A nanobody against a helical face of a ketosteroid isomerase-like protein

The surface that this nanobody covers on its target, a ketosteroid isomerase-like protein, is formed mainly by helices and a short connecting loop. A largely nonpolar patch of alanine, proline, leucine and valine lies beside a charged stretch of aspartate and arginine. All structures and binding effects described here are computed estimates, not measurements.

Target sequence: MTEELGVVQDFYAALADRDPAALLGALHEDFVLTLSPGLPLAVDREFRGRESAVANVWGRIPADVELHCEPDRKLPVGPGEFVVLGHYRGDGWSAPFAHVVSMRDGRIGSLRQITDTRSWPDLRAAG

Starting nanobody: EVQLLESGGGEVQPGGSLRLSCAASGFTFSDYSMSWYRQAPGKQREWVSTITSGGTTYYAESVKGRFTISRDNAKNTLYLQMSSLRAEDTAVYYCAKSNRPSGERGSGSNLQYWGQGTLVTVKP

Structure prediction before any mutation:
């Protein structure tokens, strides 16, 4: 397992735990997150800086909402470049995703999320 | 059993300061990352700050430069020193413990442990 793939795996484990310290540790300080248009819970599609992504995206998921980001395959597609395929899953729903992940200085430098936003429920009503 | 008890909230004028504390028990405090979150009435809970077991600190942009997170492992206590407080800082502040010790990989649990919260009110 490459060191960079290990960091990508650590990131998904941190998402599963909703662990801000582990998330921040896997991300480059200049990390850029790009979300699919129309995704619930997000007011913007792009977040610059690892703290911005945590504060405005992952740190806003209500504690009582079932949301699991489940990677199925992690495909190396070039030096420091991965496509991760999987599903988001919650109580009674599922949505496929692809994440295009680029590494920077041994950490995740960017993540572009592509998902079927019509499969997502309105998570705001749960919180 | 894991217990987190926040204290130190209160009313303060804009520009004022408060120090929040979180007394922790039921786990090896020094092994875990600790975080502060806050929730204003009618708003989603938001992440504020995190300190790792090794002492590395992170802050949401909205509080960076005004808030300082720290920990005292001998007292099993997490702190948040807040200064230059603004009306938008009014919220219930929650202490949170990471699910697993620093460095351990997750197994898909979404549970963090949370305290009951302490109210901070910054007067308009």

Numbering is sequential along each chain and follows no antibody scheme. At the start, the binder's framework W47 and CDR2 residues T50 and Y58 cover the nonpolar patch, while its E46 pairs with target R60. In CDR3, R100 and R105 form salt bridges with target D17 and D10, respectively. Each round alters the incumbent, the best design so far.

Round 1 introduces R100F and S109P. All told, the variant is predicted to bind much more weakly, and the starting design stays. No reliable pose emerges. Phenylalanine cannot keep the salt bridge to target D17, and proline may constrain CDR3 where serine grazed target A16 and D17, so either could be responsible.

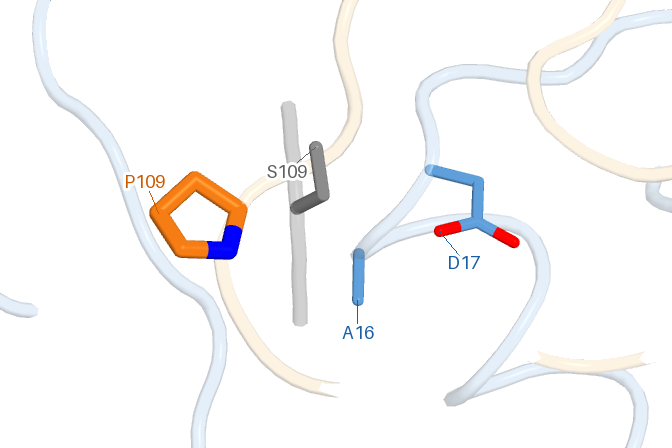
S109P laid onto the earlier pose near target A16 and D17, with the old side chain gray, the new one orange and target residues blue. These views use one predicted model apiece and draw its polar contacts as dashes; the text goes by what most predictions agree on, which may be fewer bonds.

Round 2 combines Y58W and S109G. The prediction classes the pair as affinity-enhancing, and it enters the incumbent. Tyrosine lay against target L24 and R50, whereas tryptophan covers A21, L24 and E51. Binder position 109 remains peripheral, although nearby L111 gains contact with target R18. The broader ring plausibly suits the nonpolar patch, but glycine's flexibility may also contribute.

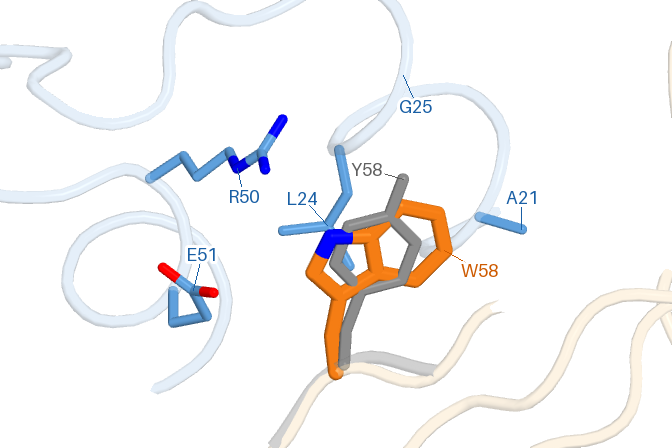
Y58W with target A21, L24, G25, R50 and E51.

Round 3 makes T50V and T52D, which are expected to raise affinity and are carried forward. Valine replaces threonine's hydroxyl with a methyl group and extends the contact from target A21 to P20, a reasonable match for these nonpolar residues. Binder position 52 only brushes A21 before and after, and its share of the gain is unresolved.

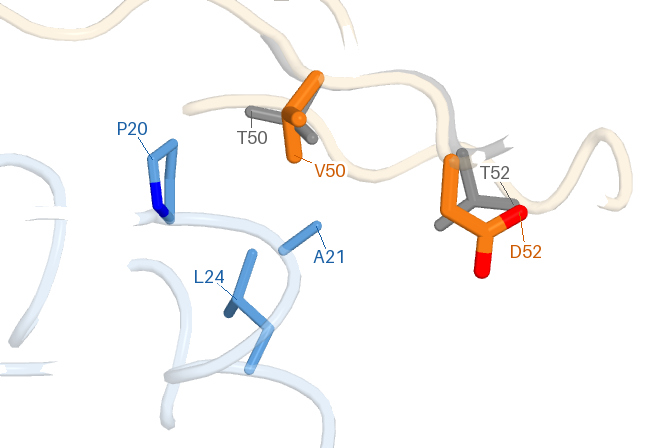
T50V and T52D with target P20, A21 and L24.

Round 4 tries V50T and W58Y, which appear strongly detrimental to modelled binding and are discarded. The restored threonine loses target P20, and the restored tyrosine holds only L24, giving up A21 and E51. Since binder D52 and G109 remain, the loss points to the joint value of valine and tryptophan.

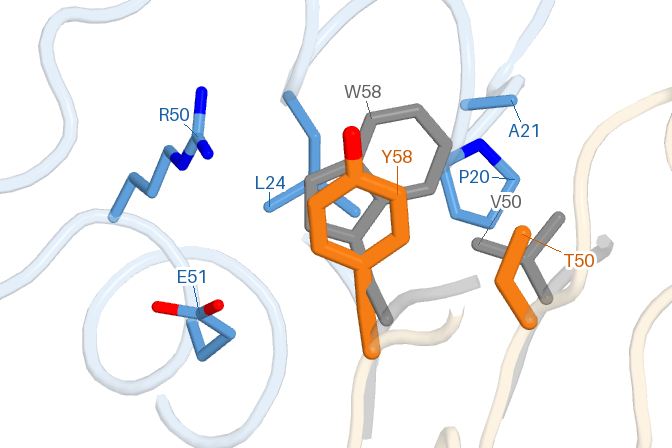
W58Y and V50T with target P20, A21, L24, R50 and E51.

Round 5 pairs S33G with N99R. Overall, the variant is computed to bind much more weakly and is dropped. Glycine loses a faint CDR1 contact with target A21, while arginine settles against D17, which asparagine hardly reached. These contacts do not explain so large a loss.

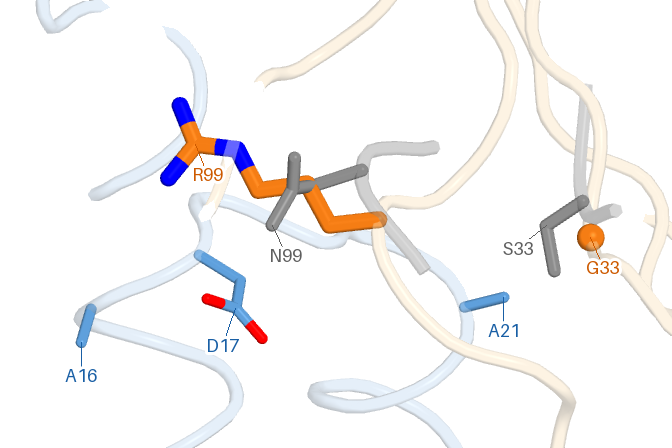
N99R and S33G with target A16, D17 and A21.

Round 6 introduces Y59R and G108E. The predicted effect is roughly affinity-neutral, and the incumbent stands. Binder position 59 stays marginal to target E51, and glutamate loses glycine's slight contact with target A16 and D17. Binder N99 gains a hydrogen bond to D17, without evident net benefit.

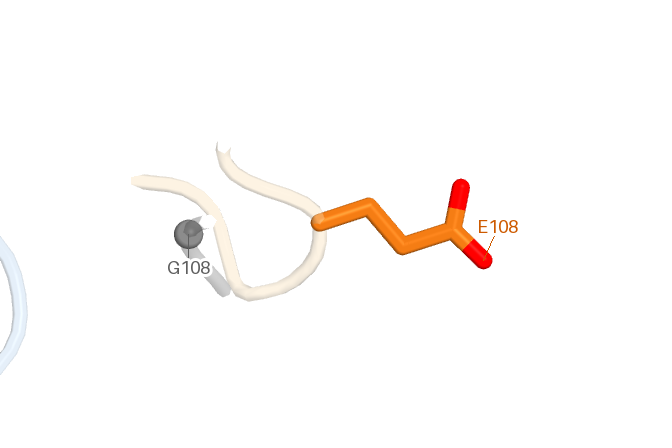
G108E with the old binder laid onto the new pose and no target residue close enough to draw.

Round 7 makes R105Y and N110Q, which are expected to leave affinity about intact and are not adopted. The salt bridge to target D10 gives way to tyrosine packing against D10 and A13, while binder position 110 remains at the margin. Ring contact may compensate for the lost charge pair.

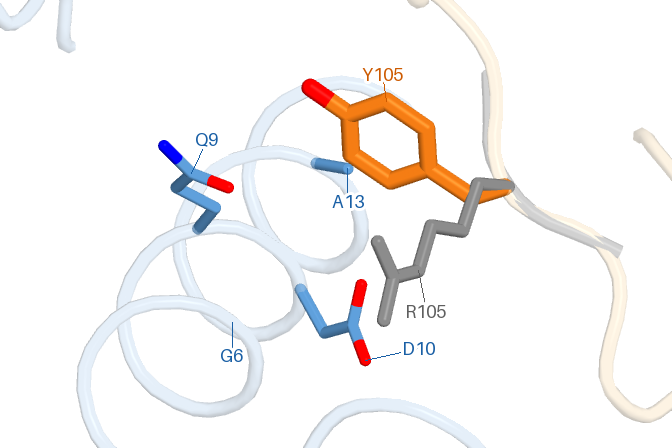
R105Y with target G6, Q9, D10 and A13.

Round 8 tries D52F and R100S, which appear highly detrimental to predicted binding and are rejected. The variant cannot be placed with confidence. Serine lacks the charge and reach that arginine offered target D17, and phenylalanine adds bulk where aspartate only skimmed target A21. Their effects cannot be separated.

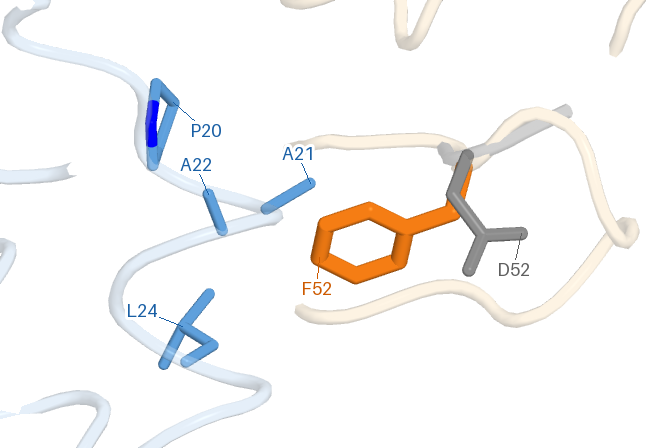
D52F laid onto the earlier pose, with target P20, A21, A22 and L24.

Round 9 combines V50I and G108R. Taken together, they give much weaker predicted binding, and neither is kept. With no dependable pose, explanations are tentative. Isoleucine may overfill the space valine occupies against target P20 and A21, or arginine may disturb the loop passing target A16 and D17.

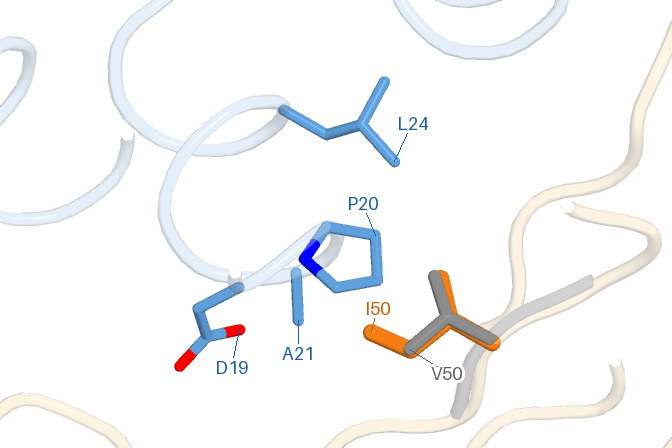
V50I laid onto the earlier pose, with target D19, P20, A21 and L24.

Round 10 introduces S98K and R100N. The pair is computed to be affinity-reducing and is set aside. Lysine turns a glancing contact with target D19 into a salt bridge, and binder L111 gains contact with target D17, but asparagine scarcely reaches D17. The new contacts apparently fail to repay the loss of arginine's salt bridge, or lysine carries its own cost.

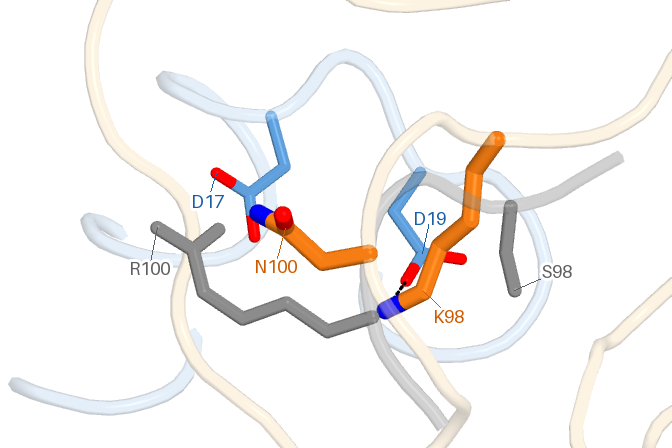
S98K and R100N with target D17 and D19.

Round 11 makes S33M and W58Y, which are expected to lower affinity greatly, leaving the incumbent in place. The binding pose becomes uncertain. Removing tryptophan from target A21, L24 and E51 again accompanies a loss, although methionine might also crowd A21, which serine only grazed.

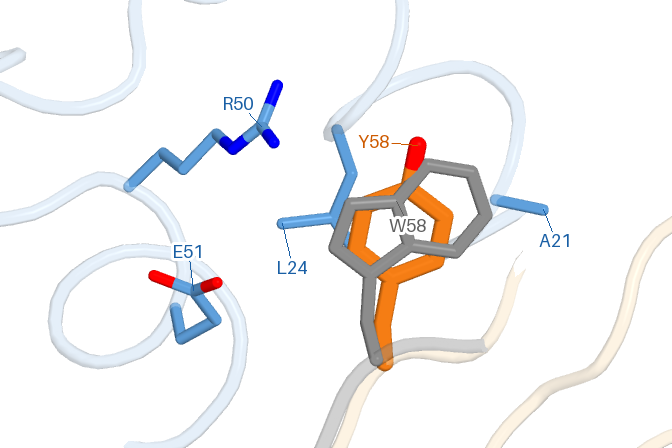
W58Y with target A21, L24, R50 and E51.

Round 12 tries Y59A and S98R, which appear severely detrimental to modelled binding and are discarded. Arginine forms salt bridges with target D17 and D19, where serine made little contact, and binder position 59 still just brushes target E51. The contacts do not account for the result. Crowding at 98 or lost support for CDR2 from Y59 are possible causes.

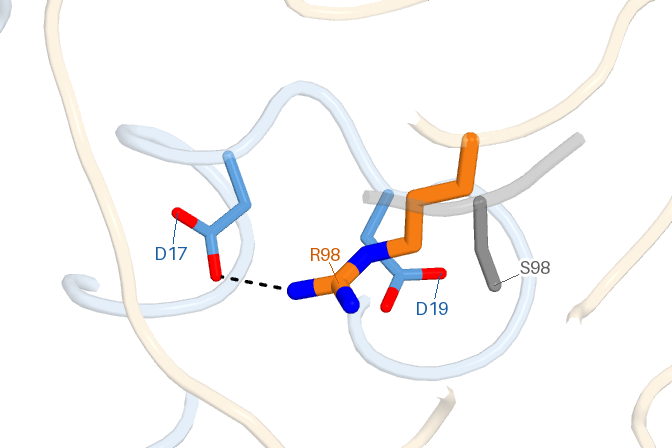
S98R with target D17 and D19.

Round 13 pairs Y59R with R100N. On balance, the variant is predicted to bind about as well as the incumbent, which stays. Asparagine replaces the salt bridge to target D17 with a hydrogen bond, and binder R105 gains a hydrogen bond to the backbone of target G6. Binder R59 hardly meets target E51. Arginine at 100 thus seems replaceable in a setting where polar contact with D17 survives.

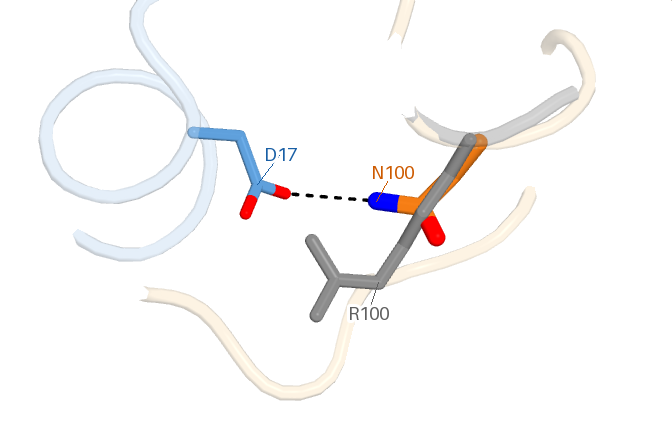
R100N with target D17.

Round 14 introduces G108S and Q112P. The prediction is affinity-enhancing, and the variant becomes the incumbent. Where glycine made only slight contact, serine hydrogen-bonds to target D17 through backbone and side chain. Proline trades a hydrogen bond to the backbone of target R18 for packing against that residue. Binder S107 also engages target A13 and D17, and R105 reaches the backbone of target G6. The changes may jointly settle CDR3 against this edge.

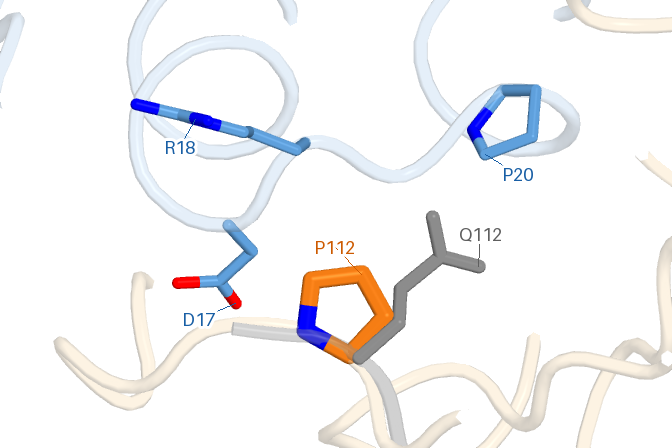
Q112P with target D17, R18 and P20.

Round 15 makes W58D and S108T, which are expected to lower affinity sharply and are rejected. No trustworthy pose is found. Aspartate removes the ring covering target A21 and L24 and would put negative charge near E51. Threonine keeps a hydroxyl, but its branching could upset the hydrogen bonds to target D17.

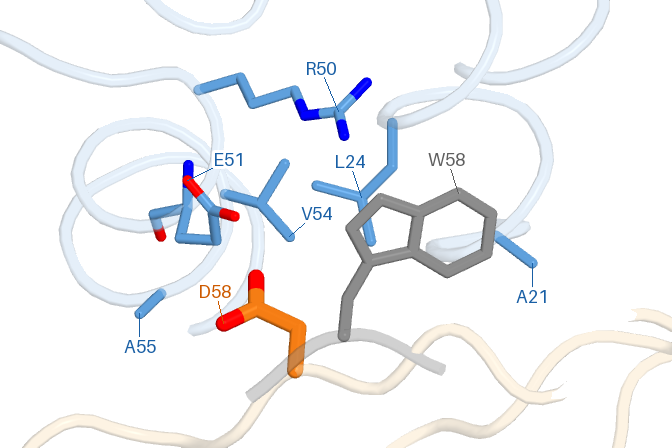
W58D with target A21, L24, R50, E51, V54 and A55.

The best design is that of round 14, which carries T50V, T52D, Y58W, G108S, S109G and Q112P. It is predicted to bind far better than the start, with a confidently modelled interface.

Final nanobody: EVQLLESGGGEVQPGGSLRLSCAASGFTFSDYSMSWYRQAPGKQREWVSVIDSGGTTWYAESVKGRFTISRDNAKNTLYLQMSSLRAEDTAVYYCAKSNRPSGERGSSGNLPYWGQGTLVTVKP

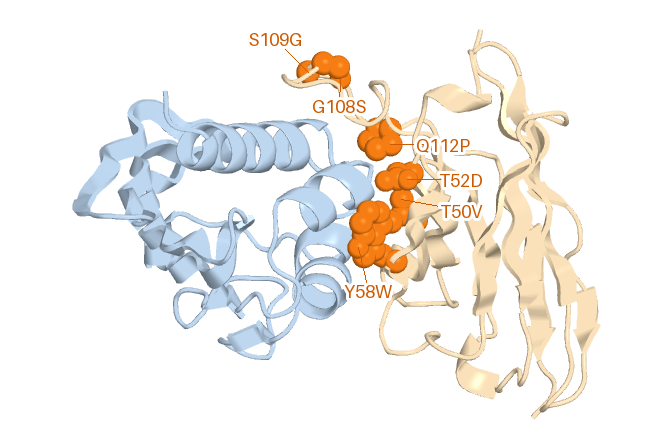
The final complex, with the target pale blue, the binder pale orange and side chains that differ from the start as orange spheres.

The predictions favor a binder that covers the nonpolar patch closely and surrounds target D17 with polar partners. On the patch, they prefer a compact hydrophobic valine at binder position 50 and a broad tryptophan at 58. Framework W47 lies across target P20, L24, E51, V54 and A55, and E46 pairs with target R60, though neither binder residue is varied. Along the charged stretch, binder R100, S107, S108 and the backbone of G109 converge on D17, while L111 and P112 rest against target R18. Binder position 105 meets target D10 and seems to accept tyrosine as well as arginine.

Because the changes come in pairs, the cautions are inferences. The predictions disfavor designs that shrink or charge position 58, move 50 to threonine or isoleucine, replace S33, or leave 100 without a polar link to target D17. They also disfavor the designs with long basic side chains at 98, even though those form new salt bridges with the target.